# A nanobody against a Paenibacillus DUF6171 protein

The target is a DUF6171 family protein from Paenibacillus, possibly a single domain of it.

Target sequence: MATPPCRGCPGAMEVTAEQIVRLTDVVRRTPSDCVPDDVYEQRLVRCRECESLLDSHTCRHCGCFVQVRALLKERGCPYPGGSRWAV

Starting nanobody: QVQLVETGGGLVQPGGSLRLSCAASGFTISHNPNGWARQVPGKGLEWVSYIDSDGLTIYQDSVKGRFTISRDNAKSTVYLQMNSLKPEDTAVYYCATFHYNYEKGRHEISWGQGTQVTVSS

Backbone model:
């Protein structure tokens, strides 16, 4: 995970793939919350093809990391008018 | 300008409790994912907990059942309740928010300054 700003130096930094991977690793430590790997990859394919995906990681409709949301079985695709995962 | 201020850290004995607070200004915290990360001296930053814009919570395995993340939208504040603390929880704890920077056209993580938590007999 990227190094945070120094102590006492609040700041902003670009979201990195490593930070997102680390967060998905946290989720995967509770496998009962997760969809099977094949479902996860199918969901990610749909997100990568979706016009609503920003910066390769954030869905504009929920402000969430798709790598995290797609892993969770209790979450659906928030696309207006119908899920892009259920097709 | 997004600003985050952590408070509530300190020295506590093993088995004790602390409540960390993260006050946000410059944006509405309820519309963004938020998280807590910690840095043990000499090690990299690791995620502890995360709350998405829908209120779904995620915890690192080592803290699950002991730590609780929550959000008070009226106060633009995120909390981390830490119970049953262990020496290995000793770290600087940072609050984070995930937001879109319209000027730069990208998503960013904003970090607070950190608050020290020390669990020691």
């Amino acid at each position: 995970m990227a190094t945070p700003p120094c102590r006492g130096c609040p700041g902003a930094m670009e979201v990195t793939a490593e930070q997102i991977v680390r967060l998905t690793d946290v989720v995967r430590r509770t496998p009962s919350d997760c969809v099977p790997d094949d479902v996860y990859e199918q969901r990610l394919v749909r997100c990568r093809e979706c016009e609503s995906l920003l910066d390769s990681h954030t869905c504009r409709h929920c402000g969430c990391f798709v790598q995290v949301r797609a892993l969770l079985k209790e979450r659906g695709c928030p696309y207006p008018g119908g899920s892009r995962w259920a097709v | 300008q997004v600003q985050l201020v952590e408070t509530g850290g300190g020295l506590v004995q093993p088995g004790g409790s602390l409540r960390l607070s993260c006050a946000a200004s410059g944006f509405t915290i309820s519309h963004n994912p938020n998280g807590w990360a910690r840095q043990v001296p000499g090690k990299g930053l690791e995620w502890v907990s995360y709350i998405d814009s829908d209120g779904l919570t995620i915890y690192q395995d080592s803290v699950k059942g002991r730590f609780t993340i929550s959000r008070d939208n009226a106060k633009s504040t995120v909390y981390l309740q830490m119970n049953s603390l262990k020496p290995e929880d000793t770290a600087v704890y940072y609050c984070a928010t995930f937001h879109y920077n319209y000027e730069k056209g990208r998503h960013e993580i904003s970090w607070g300054q950190g608050t020290q938590v020390t669990v020691s007999s």

The site combines helical target residues, including Leu23, Val26 and Arg69, with loops around Met13–Val15, Leu54–Thr58 and Cys62–Phe65. Numbering is sequential along each chain, not an antibody scheme. All structures and binding outcomes here come from computation, not measurement. Each round changes the nanobody's best design so far and is compared with it.

## CDR3 and its neighboring loops

What does Ile58Val + Glu108His do in CDR2 and CDR3?

Prediction: Binding is essentially unchanged. The shorter Val58 keeps target Val27 but loses Val26, while His108 lies against target Met13 and Glu14 instead of Ala12 and Met13. The starting design stays.

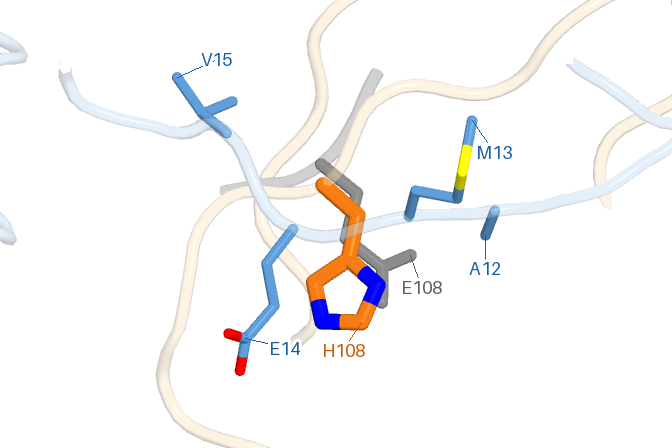
Glu108His beside target Ala12–Val15, with the old side chain gray, the new one orange and the target blue. Here and below, any dashes link polar atoms that lie close in one sampled model; the description keeps to bonds found in a majority of the models.

How does Asp54His + Ile109Gly fare in the same loops?

Prediction: Affinity falls, and the model finds no reliable placement. Asp54 forms a salt bridge with target Arg69, while Ile109 hydrogen-bonds backbone to backbone with target Met13 and rests against Val15 and Gln19. Losing either the charge or the hydrophobic side chain could be responsible.

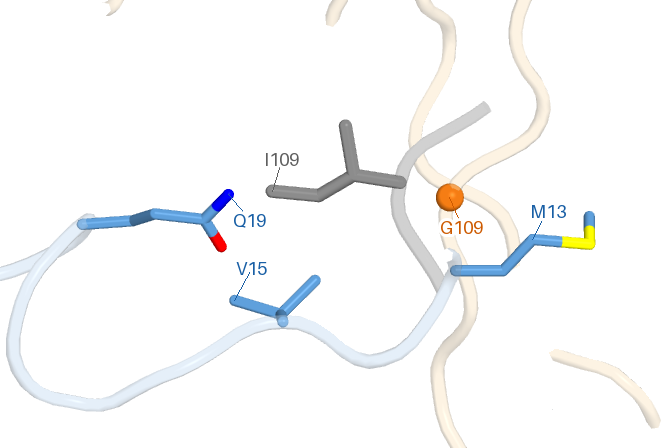
Ile109Gly near target Met13, Val15 and Gln19.

What about Gly105Ala + Ile109Val, both in CDR3?

Prediction: The calculation has no clear preference, so neither change is kept. Position 105 still only grazes target Asp55. Val109 preserves the backbone bond to target Met13 and leans on that residue, suggesting that a smaller branched side chain suffices.

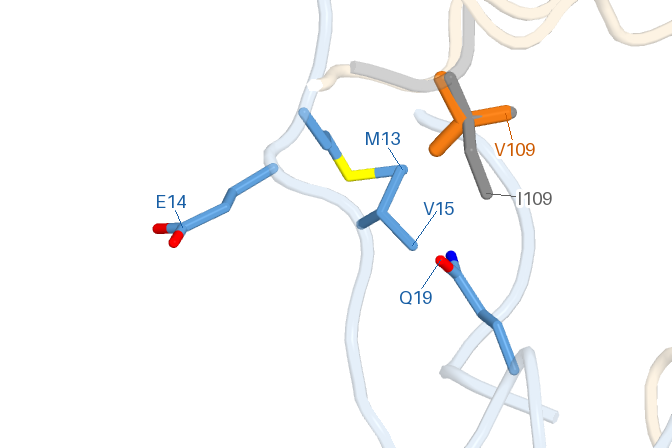
Ile109Val with target Met13–Val15 and Gln19.

What follows from Asp52Arg + Arg106Ala in CDR2 and CDR3?

Prediction: The calculation disfavors the pair and leaves its placement uncertain. Alanine cannot form Arg106's salt bridge with target Glu14. Asp52 only brushes target Arg75, but an arginine there might be repelled.

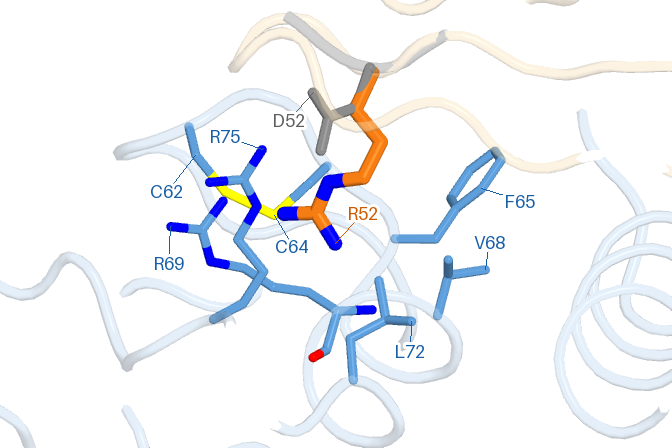
Asp52Arg, laid onto the earlier design's pose, near target Cys62, Arg69 and Arg75.

How does Tyr50His + Ile109Ala compare, again in CDR2 and CDR3?

Prediction: Binding is reduced, with no dependable complex. Tyr50 rests on target Leu23, and Ile109 on target Val15 and Gln19. Both replacements offer less hydrophobic surface, a plausible cause.

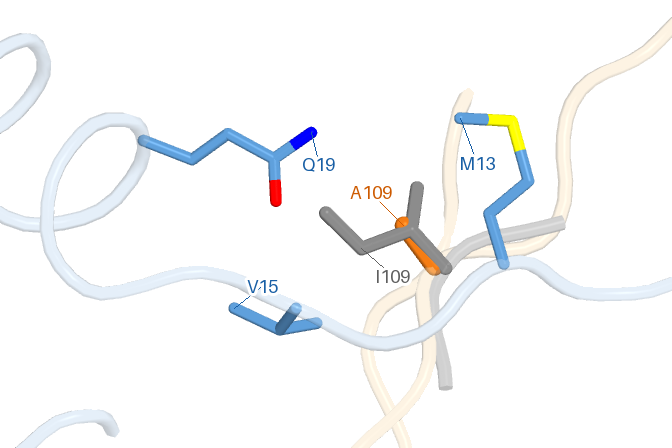
Ile109Ala near target Met13, Val15 and Gln19.

What happens with Pro33Tyr + Ile109Leu in CDR1 and CDR3?

Prediction: Affinity falls, and the binding arrangement is unresolved. Pro33 sits against target Gly63, where a tyrosine ring may not fit. Leucine retains isoleucine's size and hydrophobicity, though its effect cannot be separated.

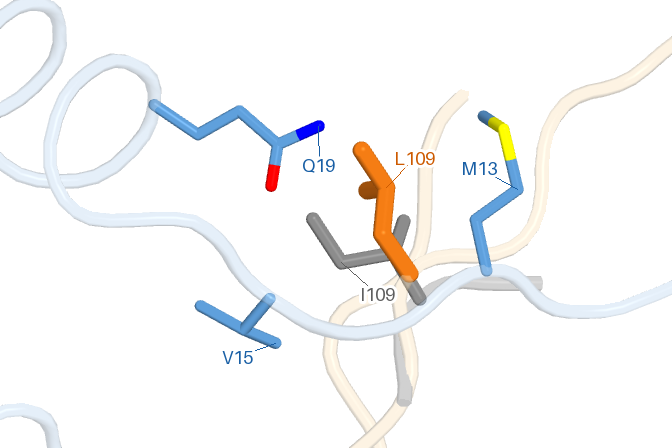
Ile109Leu near target Met13, Val15 and Gln19.

And Pro33Ala + Glu108Gly in those loops?

Prediction: Binding stays about level, though the nanobody shifts. Ala33 skims target Cys62–Cys64, and Gly108 gives up the contacts with target Ala12 and Met13. Framework Leu45 and Trp47 move from the target's N-terminus to its Met13 and Gln19, and Asp61 gains a salt bridge with target Arg29, perhaps compensating. The starting design remains.

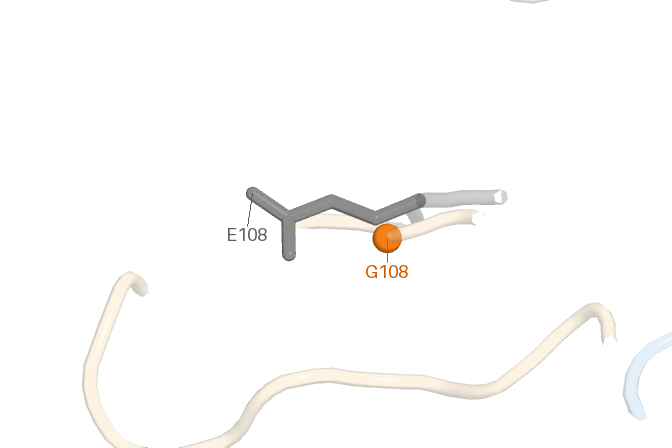
Glu108Gly, with the old binder laid onto the new pose and no target residue close enough to draw.

## CDR2 and the target's cysteine loop

What is the effect of Ser53Gln + Tyr100Thr in CDR2 and CDR3?

Prediction: Binding is reduced, and no trustworthy pose emerges. Ser53 hydrogen-bonds to the backbone of target Cys62, a spacing that may not suit the longer glutamine. Tyr100 only lightly meets target Asp55, so its contacts explain little.

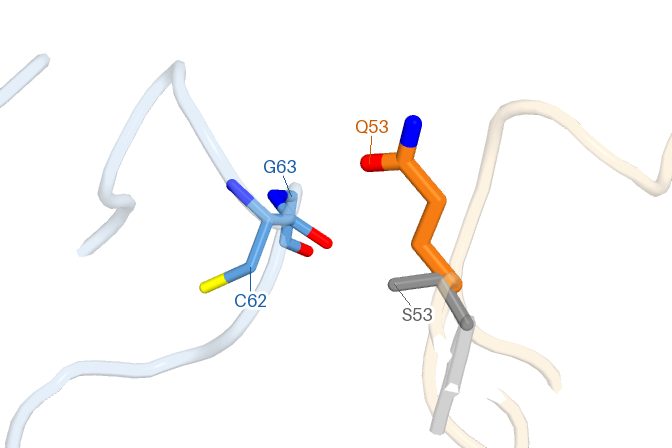
Ser53Gln beside target Cys62 and Gly63.

How does Ser53Ala + Leu56Ala fare within CDR2?

Prediction: The calculation favors this pair, which carries forward. Ala53 trades the hydrogen bond to target Cys62 for contact with Gly63, and Ala56 keeps target Arg75 while losing Leu72. Asp52 now reaches target Cys64, so smaller side chains may let the loop settle closer. Meanwhile, Ile109 switches its packing from target Gln19 to Met13.

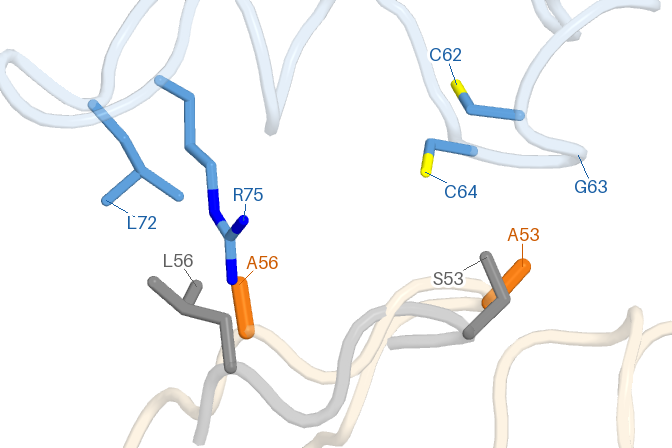
Ser53Ala + Leu56Ala with target Cys62–Cys64, Leu72 and Arg75.

## CDR3 between the target's loops

What does His107Thr + Ile109Leu do within CDR3?

Prediction: Affinity rises, and both changes are kept. Thr107 retains histidine's backbone bonds to target Val15 and Asp55. It loses the side-chain bond to Asp55 but hydrogen-bonds to target Thr58 and nestles against Val15 and Phe65; its hydroxyl and methyl seem suited to this mixed surface. Leu109 holds target Met13's backbone and contacts Gln19, whose backbone now bonds to framework Trp47. Leucine is thus tolerated here, casting suspicion on the earlier Tyr33.

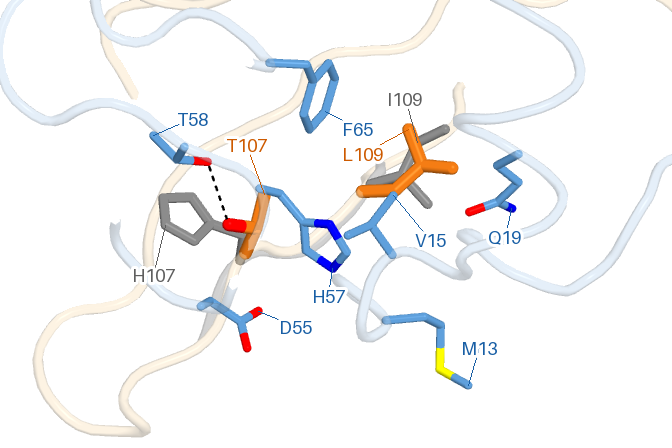
His107Thr + Ile109Leu among target Met13, Val15, Gln19, Asp55, Thr58 and Phe65.

What comes of Tyr100Phe + Tyr102Ser in the same loop?

Prediction: Binding is sharply reduced. Both tyrosines lie against target Leu54, and Tyr100 now also against Asp55. Phe100, lacking the hydroxyl, keeps only Leu54, while Ser102 makes no lasting contact. Trp47's bond to target Gln19 also disappears. The tyrosines probably help anchor this edge.

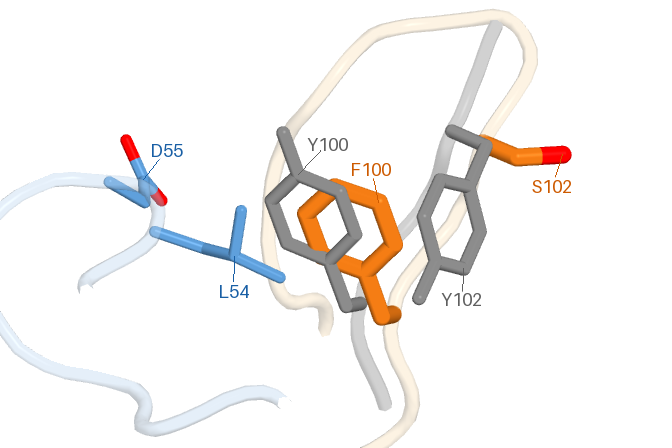
Tyr100Phe + Tyr102Ser beside target Leu54 and Asp55.

## The CDRs across the target's helices and loops

How does Gly55Arg + Ile58Leu affect CDR2?

Prediction: The calculation strongly disfavors it. Leu58 keeps target Val27 but loses Val26, and Asp52 loses target Cys64. Since Val58 gave up Val26 without evident cost, that loss is a poor explanation. Arg55 only grazes target Arg75, as glycine does, but may add repulsion or strain the turn.

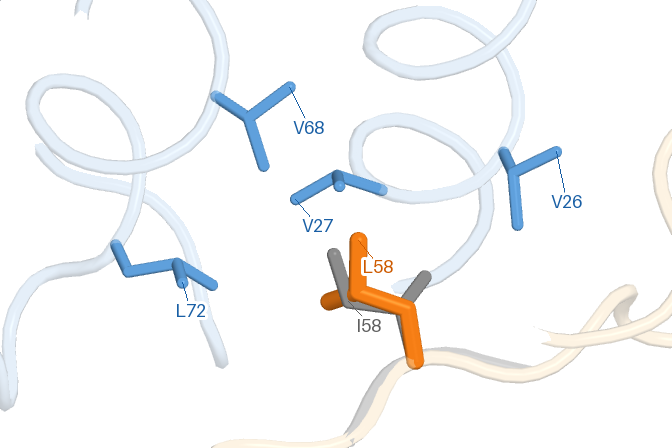
Ile58Leu with target Val26, Val27, Val68 and Leu72.

What about Pro33Ala + His99Arg in CDR1 and CDR3?

Prediction: Affinity rises substantially, and the pair carries forward. Alanine has the backbone NH that proline lacks, and Ala33 hydrogen-bonds to target Gly63's backbone. Tyr50 and Ala53 gain bonds to the backbones of target Phe65 and Cys62. His99 only brushes target Ala12, and Arg99 has no stable partner. Ala33 is a plausible contributor, but it brought no gain alongside Gly108, so context or Arg99 may matter.

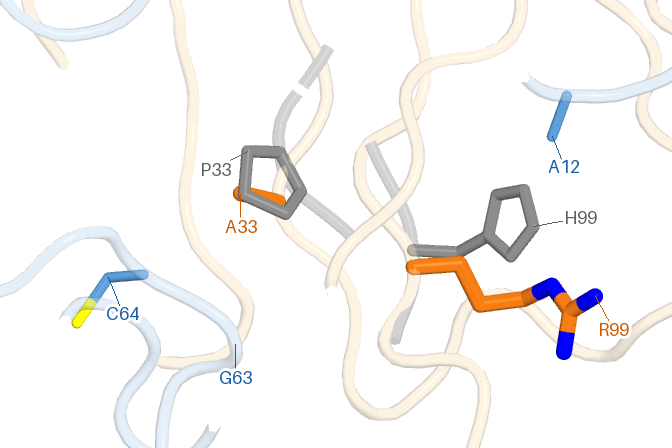
Pro33Ala + His99Arg with target Ala12, Gly63 and Cys64.

What happens with Asp52Tyr + Ala53Met in CDR2?

Prediction: Affinity falls steeply. Asp52 by now forms a salt bridge with target Arg69, which Tyr52 can only lean against. Met53 spreads over target His61–Gly63 and keeps the Cys62 backbone bond, yet Ala33, Trp47 and Tyr50 lose their bonds to the target backbone. The added bulk may pry the surfaces apart.

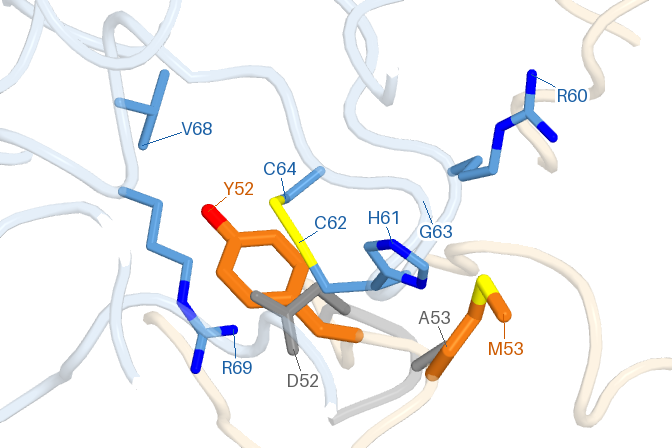
Asp52Tyr + Ala53Met near target His61–Cys64 and Arg69.

How does Tyr100Leu + Thr107Ile fare in CDR3?

Prediction: Binding is greatly reduced, with no reliable placement. Isoleucine lacks the hydroxyl that Thr107 offers target Thr58, and leucine removes the ring lying on target Leu54 and Asp55. Either loss could matter.

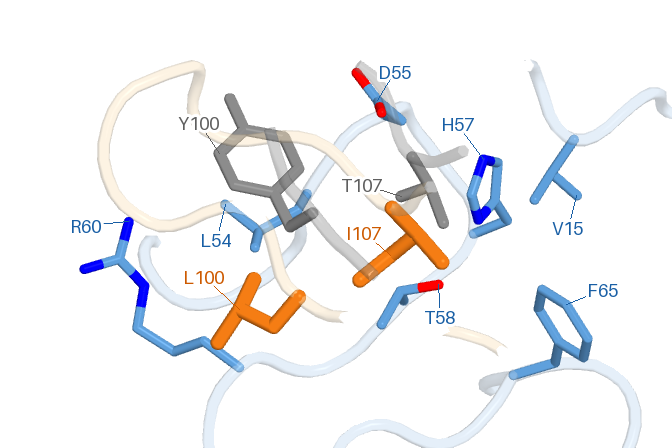
Tyr100Leu + Thr107Ile near target Val15, Leu54, Asp55, Thr58 and Phe65.

What does Asp54Ser + Thr57Ala do in CDR2?

Prediction: Binding improves, and both changes are kept. Ser54 replaces a salt bridge to target Arg69 with a hydrogen bond. Thr57 has no lasting contact, Ala57 just brushes target Arg75, and Gly55 loses its backbone bond to that arginine. These contacts do not readily explain the gain, though Asp52 may already satisfy Arg69's charge.

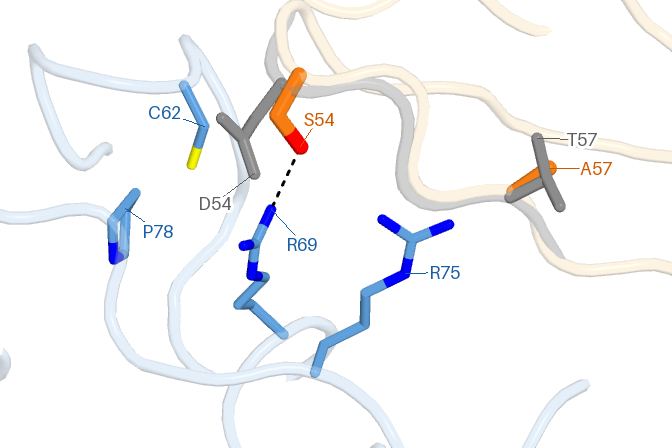
Asp54Ser + Thr57Ala with target Cys62, Arg69, Arg75 and Pro78.

## The whole interface

The best design overall carries Pro33Ala + Ser53Ala + Asp54Ser + Leu56Ala + Thr57Ala + His99Arg + His107Thr + Ile109Leu. The calculation strongly favors it over the start and models its interface with confidence.

Final nanobody: QVQLVETGGGLVQPGGSLRLSCAASGFTISHNANGWARQVPGKGLEWVSYIDASGAAIYQDSVKGRFTISRDNAKSTVYLQMNSLKPEDTAVYYCATFRYNYEKGRTELSWGQGTQVTVSS

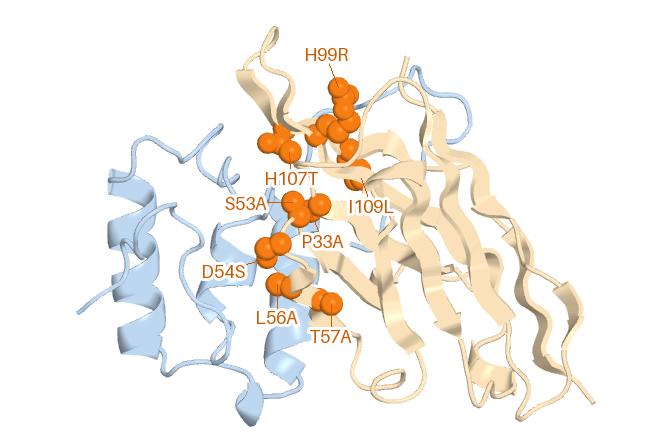
The final complex, with the target pale blue, the binder pale orange and side chains that differ from the start as orange spheres.

What does this target want from a binder? Because changes came in pairs, individual preferences are inferences. Around the target's cysteine loop, the predictions favor small residues at binder positions 33, 53 and 56, with Ala33 and Ala53 bonding to the target backbone. Asp52 and Ser54 supply charged and polar partners for target Arg69. Tyr50 and Ile58 cover the hydrophobic surface around target Leu23, Val26 and Val68, while framework Leu45, Trp47 and Trp111 meet the target's N-terminus.

In CDR3, the predictions favor tyrosines at 100 and 102 near target Leu54, Arg106 opposite target Glu14, and a small hydroxyl-bearing residue at 107 for target Thr58. Position 109 suits a branched hydrophobic residue whose backbone pairs with target Met13, while 108 appears permissive. The calculation disfavors designs with bulk at 33, 52 or 53, arginine at 52 or 55, glycine or alanine at 109, or a replacement for Tyr100.